# Nanobody mutants against the ribosomal silencing factor RsfS

The binder, a 116-residue nanobody, covered a patch of RsfS from Bacillota made up of a loop, the face of several strands and a helical stretch near the C-terminus. Hydrophobic and aromatic side chains lay there among acidic ones. All structures and all changes in binding described here came from computation, not from measurement.

Target sequence: MEDKVQLIVKACEDKIGKDIKIIELEKGRAIADYFIIVTGNTPNQTQAIADEVEKVAMENEIEVFSKEGYRDGNWILVDLGDIILHVFTPEFREYYDLERLWSK

Starting binder sequence: QVQLQESGGGLVQPGGSLRLSCAASGDTSGIYIDGWYRQSPGKQRELVATILGKSFALHVYSVKGRFTISRENAKNAWYLQMNSLKPEDTGVYYCHAGSRRSGESWGQGTQVTVSS

Predicted starting complex, target first:
């Protein structure tokens, strides 16, 4: 699990993703084991981050179950099963503040 | 302020199905998280399923494959289709909304009882 998380974090970093946060969700009743939250400065950059994560996932036999919000690029969600990746522009990350809602 | 009203609860046999509905009214323009929680007897309220950003559905592991959350954006309504119900699914189900304009809002709850 931690190896998978680090692969995804590295993919985010390779596309200059900023402010990467890893939230371990409460076990037993969680919708996933981890959220990974990252910022891309523009919708094009969030798309590039999501693309790199999908590429790395494919290369490492990590299934991508779904992807949402890609076209708009302001909040992209990538379902990797036990990891949910959230790729935000700065304005959307501040507005929705998922870290506050989910780190408790 | 957002007001939420649940419906669709009831008594059902194990293996049966129910569909819960939540209707949102009031200041609904800022809603960005929708969901269902449940409270079983003697336990704390717990998440069952949620929709993020009006489209991204997530379910807790214990209901994955049996329950499906969905949203009807035009009506500001969301639903929980519950299949293959088990006695441990018994509890009061609450719809939930998170809004940047109004904060969190909860319904009054609807009872779901799974018993033979």
């Amino acid at each position: 699990m931690e190896d998978k998380v680090q692969l995804i974090v590295k993919a985010c970093e390779d596309k200059i993703g900023k402010d990467i946060k890893i939230i371990e969700l409460e076990k037993g009743r969680a919708i996933a084991d981890y959220f990974i939250i990252v910022t891309g400065n523009t919708p094009n950059q969030t798309q590039a981050i999501a693309d790199e994560v999908e590429k790395v996932a494919m290369e490492n036999e990590i299934e991508v179950f779904s992807k949402e919000g890609y076209r708009d690029g302001n909040w992209i969600l990538v379902d990797l099963g036990d990891i949910i990746l959230h790729v935000f522009t700065p304005e959307f990350r501040e507005y929705y503040d998922l870290e506050r809602l989910w780190s408790k | 302020q957002v007001q939420l009203q649940e419906s669709g609860g009831g008594l059902v046999q194990p293996g049966g199905s129910l569909r819960l509905s939540c209707a949102a009214s009031g200041d609904t323009s800022g809603i960005y998280i929708d969901g269902w929680y449940r409270q079983s007897p003697g336990k704390q309220r717990e998440l069952v399923a949620t929709i993020l950003g009006k489209s991204f559905a997530l379910h807790v592991y214990s209901v994955k494959g049996r329950f499906t959350i969905s949203r009807e954006n035009a009506k500001n309504a969301w639903y929980l289709q519950m299949n293959s119900l088990k006695p441990e699914d018994t509890g009061v189900y609450y719809c939930h909304a998170g809004s940047r304009r109004s904060g969190e809002s909860w319904g009054q709850g609807t009872q779901v009882t799974v018993s033979s």

Residues were numbered sequentially along each chain, without an antibody numbering scheme. At the start, the binder's CDR1 met the target's helical stretch at Tyr96 and Leu101, and its CDR3 reached Tyr95. CDR2 lay against target Ile31, Glu68, Trp75 and Leu77, while the framework touched target Arg29, Ala30 and Trp102. Each mutant was built on, and compared with, the best design so far, called the template.

1. After G98Y, the binder likely bound much more tightly. Gly98 in CDR3 had made no steady contact, whereas the tyrosine packed against target Leu101. Binder Tyr32 also gained target Trp75, although binder Leu47 and Thr50 lost Trp102. Covering an exposed leucine with an aromatic ring plausibly outweighed those losses. The mutant became the template.

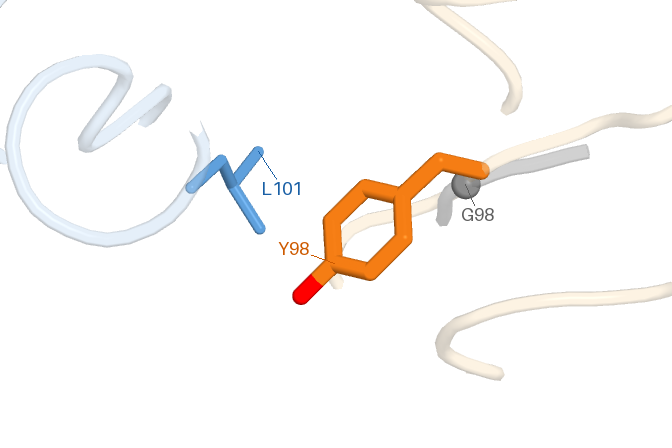
G98Y beside target Leu101, with the old side chain in gray, the new one in orange and target residues in blue. The close-ups each come from a single predicted structure, whose polar contacts are dashed; the text follows the consensus of the predictions, so the two can differ.

2. Carrying L58V, the binder was predicted to bind worse than the template. Leu58 in CDR2 had spanned target Ile31 and Ile84, but the shorter valine reached only Ile31. Binder Leu47 regained target Trp102 and binder Ser55 formed a backbone hydrogen bond to Glu68, yet these apparently did not repay the poorer fit between the two isoleucines. Leu58 was retained.

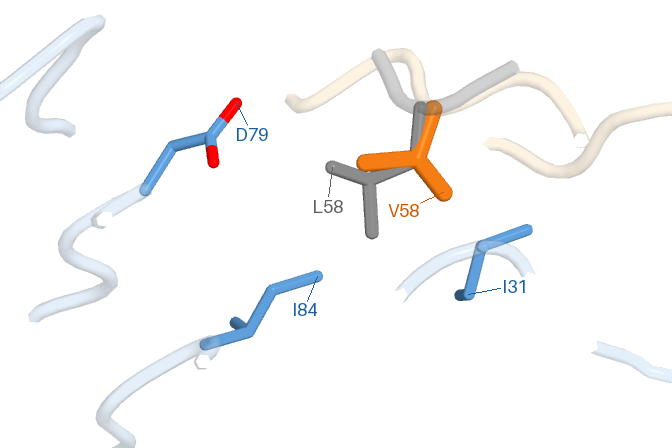
L58V with target Ile31, Asp79 and Ile84.

3. Per the model, Y98F probably impaired recognition of the target. Phenylalanine packed on target Leu101 as tyrosine had, but binder Tyr32 lost target Trp75. The missing hydroxyl had shown no hydrogen bond to the target in this template, so its value may have been indirect, and the contacts did not settle the matter. Tyr98 stayed.

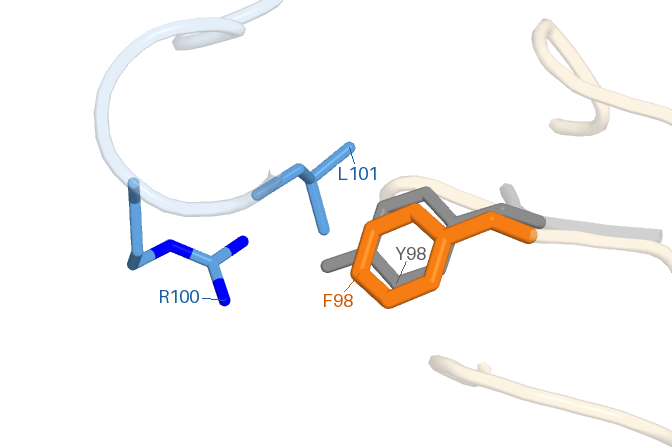
Y98F with target Arg100 and Leu101.

4. On this prediction, F56K would have made binding weaker. Phe56 in CDR2 had lain across the target's strands, touching Ser66, Glu68, Leu77, Val78, Asp79 and Ile84. Lysine packed only on Trp75 and Leu77 and hydrogen-bonded to the Trp75 backbone, forming no salt bridge with either acid. Binder Lys64 did pair with target Asp79 and binder Leu58 gained Leu77, but binder Tyr32 and Leu52 lost Trp75 and Leu77, respectively. The site seemed to prefer hydrophobic cover to a positive charge, and the change was dropped.

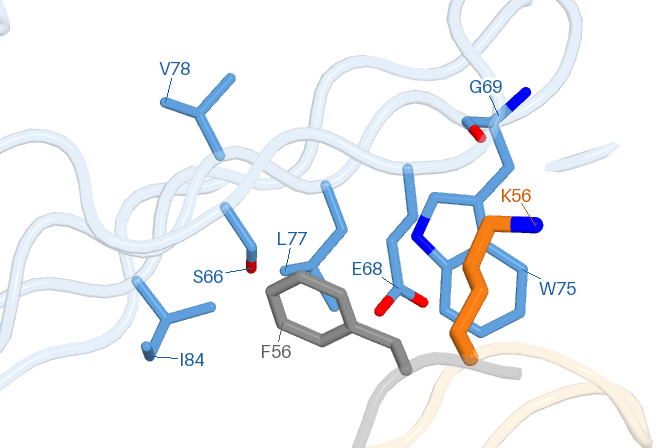
F56K among target Ser66, Glu68, Trp75, Leu77 and Ile84.

5. Predicted binding of the target after S29F improved. Neither serine nor phenylalanine at this CDR1 position made steady contact with the target, so the interface offered no explanation. An effect on the shape of the loop was possible but not demonstrated. Phe29 was carried forward.

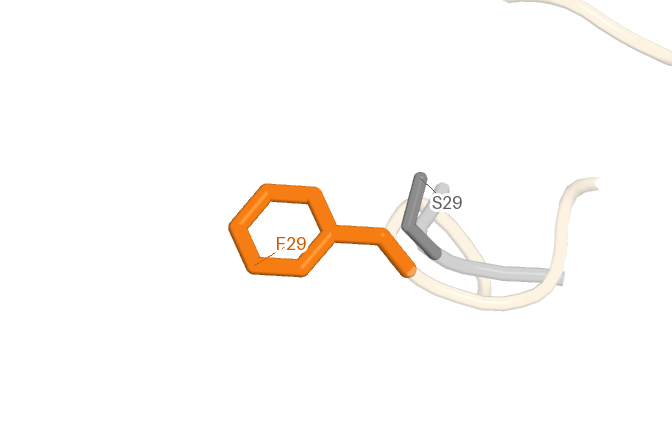
S29F, with no target residue close enough to be drawn.

6. The F56V + H59Y + R100W variant showed sharply reduced binding in the model. It could not be placed reliably on the target, so its new contacts were unknown. The changes removed the broad Phe56 ring from the strands, enlarged CDR2 His59, which had only grazed target Ile31, and replaced CDR3 Arg100. That arginine had packed on target Tyr95, hydrogen-bonded to its backbone and formed a salt bridge with Asp97. The loss could not be assigned to any one change, and none was kept.

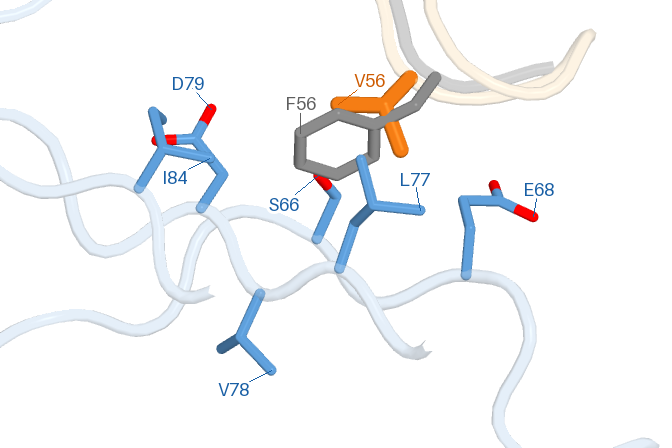
F56V, with the mutant laid onto the template's pose, near target Glu68, Leu77, Asp79 and Ile84.

7. After Y32N + F56I + R100Y, the binder likely bound far more loosely. In CDR1, Asn32 still packed on target Trp75 and Tyr96 and still hydrogen-bonded to the latter. Ile56 made a backbone hydrogen bond to target Glu68 but packed on only Glu68 and Leu77. Tyr100 touched target Tyr95 without the arginine's hydrogen bond or salt bridge. Binder Leu52 and Val60 also lost target Trp75 and Ala30, respectively. Thinner packing and the lost charge pair may both have contributed, and the template stood.

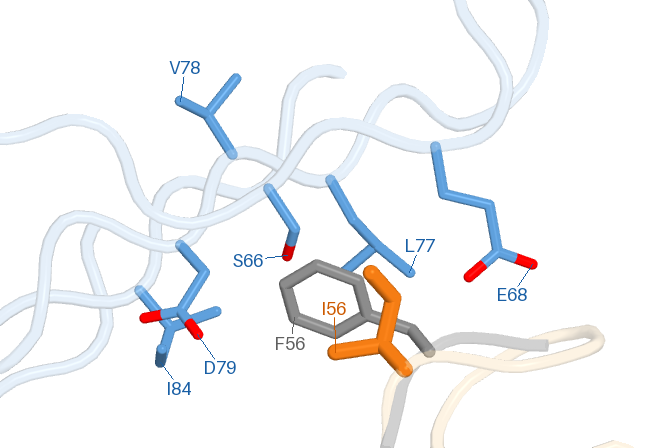
F56I with target Ser66, Glu68, Leu77, Asp79 and Ile84.

8. Carrying Y32E + I33V + G53D, the binder was computed to bind much worse than the template. Glu32 gave up the tyrosine's contacts with target Trp75 and Tyr96 and merely brushed Leu101. Val33 lost the faint contacts that isoleucine had made with the target's helical stretch. Asp53 in CDR2, replacing a glycine that had skimmed Trp75, packed on Trp75 and Tyr96 and hydrogen-bonded to Tyr96. The binder shifted, bringing its Leu47 and Thr50 onto target Ile31, while its Leu52 lost Leu77 and its Phe56 traded Ser66 and Val78 for Trp75. Two new acids beside an aromatic patch may have been costly to bury. All three changes were discarded.

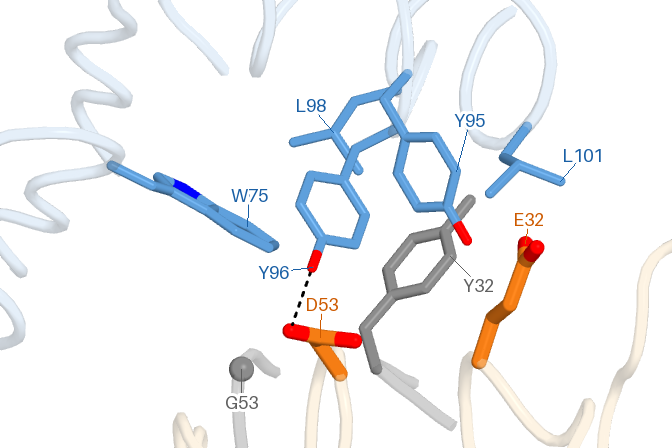
Y32E + G53D near target Trp75, Tyr95, Tyr96 and Leu101.

9. Per the model, L52I + F56L + H59V probably enhanced recognition of the target. All three changes lay in CDR2. Ile52 kept target Trp75 and Leu77 and added Phe35. Leu56 touched fewer residues than the ring had, packing on target Leu77 and Asp79, but made a backbone hydrogen bond to Glu68. Val59 only grazed target Ala30 and Ile31, and binder Thr50 gained Ile31. The aliphatic side chains may have seated the loop better on the strands, though their separate effects were unknown. The triple mutant became the template.

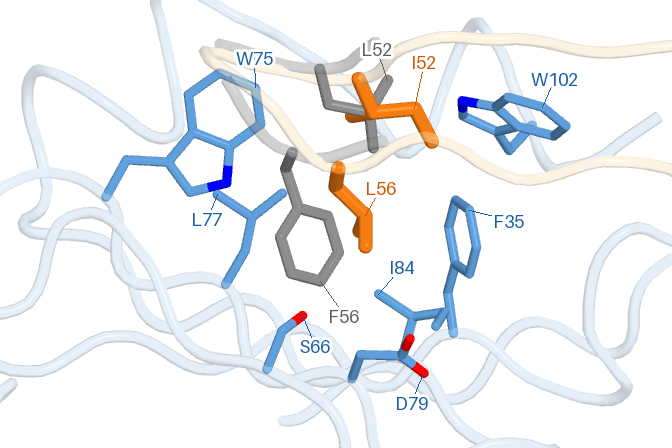
F56L + L52I against target Phe35, Trp75, Leu77, Asp79 and Ile84.

10. On this prediction, Y32G would have weakened binding. Tyr32 had packed on target Trp75, Tyr96 and Leu101 and hydrogen-bonded to the Tyr96 backbone, while glycine scarcely reached Trp75 and Tyr96. Binder Glu104 gained target Leu101, and binder Tyr61 lost a hydrogen bond to Asp82. In this background, removing the ring probably left the aromatic patch poorly covered. The template was unchanged.

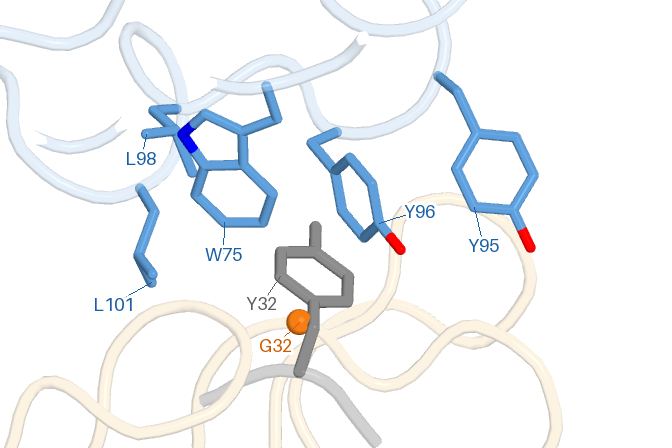
Y32G with target Trp75, Tyr96, Leu98 and Leu101.

11. Modelled binding of the target after T28I + Y32G + I33V improved. Position 28 made no steady contact with either side chain, and Gly32 again gave up the tyrosine's interactions. This time Val33 packed on target Leu101, which isoleucine had only brushed. Binder Tyr98 gained target Leu98 and a hydrogen bond to the Asp97 backbone, and binder Arg100 packed on Asp97, although binder Tyr61 lost a hydrogen bond to the Asp33 backbone. Since Y32G alone had been unfavorable, the gain depended on T28I, I33V or both. A slimmer CDR1 may have let CDR3 settle closer to the helical stretch. All three changes entered the template.

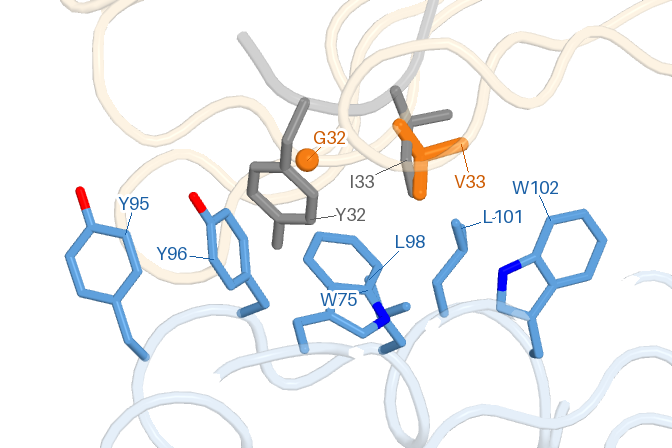
Y32G + I33V with target Trp75, Tyr96, Leu101 and Trp102.

12. The L58I variant showed greatly reduced predicted binding. Leu58 had bridged target Ile31 and Ile84, whereas the mutant yielded no trustworthy arrangement on the target. Isoleucine matches leucine in size but, like valine, branches next to the backbone. With mutant 2, this suggested that the site needed the shape of leucine as well as its hydrophobicity. Leu58 remained.

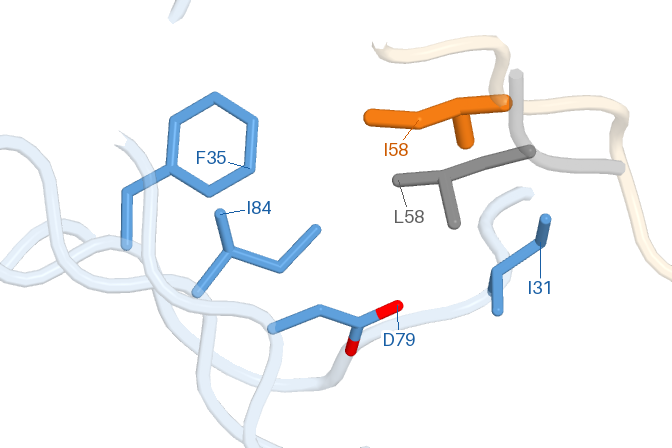
L58I near target Ile31, Phe35, Asp79 and Ile84.

13. After G30Y + V33F + S55F, the binder likely bound much more loosely. Tyr30 in CDR1 packed on target Tyr95, which glycine had hardly touched, and Phe33 reached beyond Leu101 to target Phe35, Trp75, Leu98 and Trp102. In CDR2, however, Phe55 merely packed on target Glu68, where serine had hydrogen-bonded through both backbone and side chain. Binder Lys54 and Leu56 lost their backbone hydrogen bonds to Glu68 too, and binder Tyr98 lost target Leu98. The added packing apparently could not replace that polar network, and the mutant was set aside.

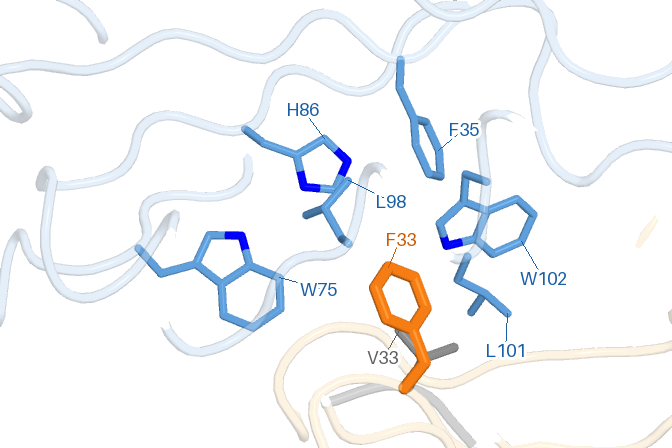
V33F among target Phe35, Trp75, Leu98, Leu101 and Trp102.

14. Carrying I31D + S55T + Y98R, the binder was expected to bind far worse than the template. Asp31 in CDR1 made a backbone hydrogen bond to target Tyr96, which isoleucine had grazed. Thr55 kept a hydrogen bond to target Glu68 but lost the backbone one. Arg98 left target Asp97, Leu98 and Leu101 for Tyr95, packing on it and bonding to its backbone, and came close to the like charge of target Arg100. The binder moved: its Thr50 and Leu58 gained target Trp102 and Leu58 also gained Phe35, but its Val33, Thr50 and Ile52 lost Leu101, Ile31 and Leu77, respectively. Repulsion and the loss of packing on Leu101 were plausible causes, though neither was isolated. No change was kept.

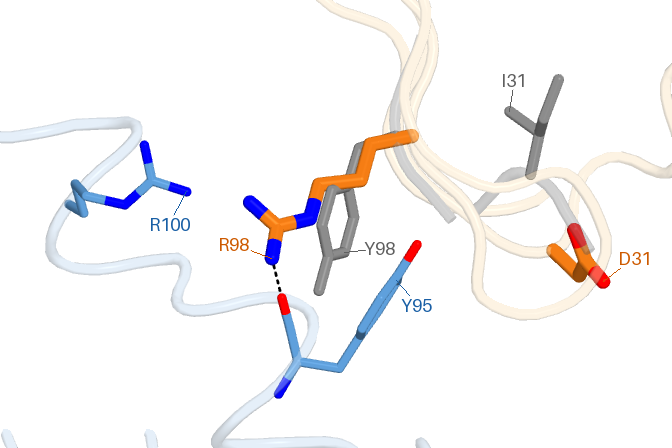
Y98R + I31D near target Tyr95 and Arg100, with the template laid onto the mutant's pose.

15. Per the model, G32K probably impaired recognition of the target severely. Lysine packed on target Trp75 and Tyr96, which glycine had only skimmed, so the contacts alone did not account for the result. Tyrosine had fitted here in earlier templates, but lysine may have brought an unpaired charge into a mostly nonpolar site or crowded the altered CDR1. Gly32 was retained.

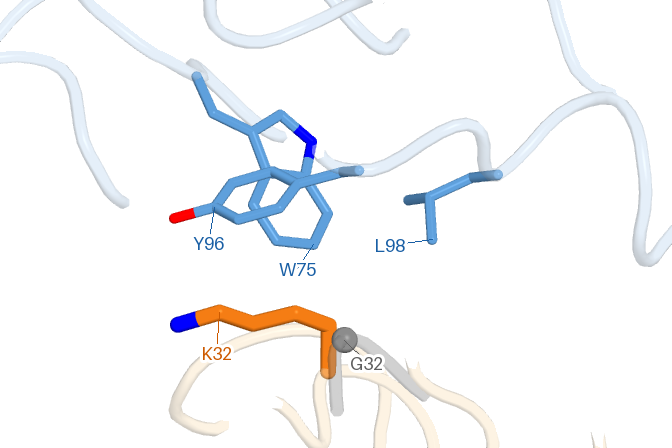
G32K with target Trp75, Tyr96 and Leu98.

16. On this prediction, I31V would have left binding about the same. Both side chains made only glancing contact with target Tyr96, so the methyl group removed probably mattered little. The template kept Ile31.

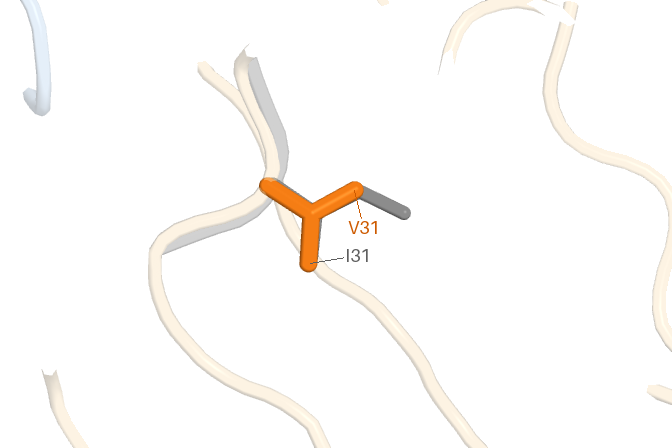
I31V, with no target residue near enough to be shown.

The best design overall was mutant 11, carrying T28I + S29F + Y32G + I33V + L52I + F56L + H59V + G98Y. It was predicted to bind far better than the starting nanobody, and its interface was modelled with confidence.

Final binder sequence: QVQLQESGGGLVQPGGSLRLSCAASGDIFGIGVDGWYRQSPGKQRELVATIIGKSLALVVYSVKGRFTISRENAKNAWYLQMNSLKPEDTGVYYCHAYSRRSGESWGQGTQVTVSS

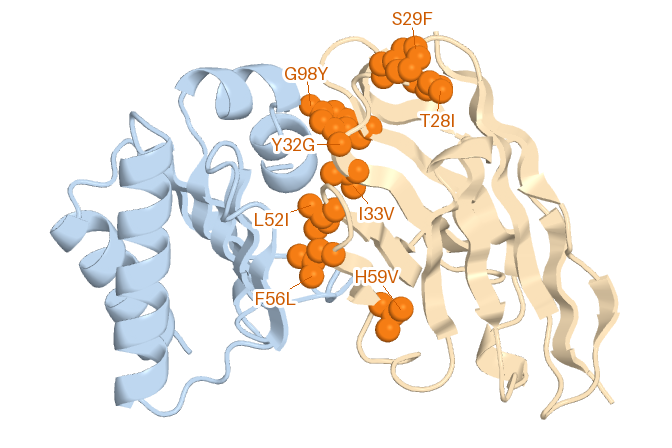
The whole final complex, with the target in pale blue, the binder in pale orange and side chains that differ from the start as orange spheres.

On the target's strands, the predictions favored branched aliphatic side chains from CDR2: Ile52 against target Phe35, Trp75 and Leu77, Leu56 over Leu77, Asp79 and Ile84, and specifically leucine at 58, between Ile31 and Ile84. Target Glu68 was held by hydrogen bonds from the backbone of binder residues 54 to 56 and from the small Ser55 side chain. Binder Leu47, Thr50, Val60 and Tyr61 covered the target loop around Ala30 and Ile31.

On the helical stretch, the predictions favored tyrosine at binder position 98, packed on target Leu98 and Leu101 and hydrogen-bonded to the Asp97 backbone. Binder Val33 added to the cover on Leu101, and binder Arg100 finished in a salt bridge with target Glu94, although that position was never changed alone. Glycine at 32 was favored only together with Ile28 and Val33, and Phe29 helped without a steady contact.

The predictions argued against lysine at binder positions 32 and 56, valine or isoleucine at 58, and phenylalanine in place of Tyr98. Less certainly, because the changes came in groups, they disfavored acids facing target Trp75 and Tyr96, a positive charge near target Arg100, and bulky rings added at the expense of the hydrogen bonds to Glu68.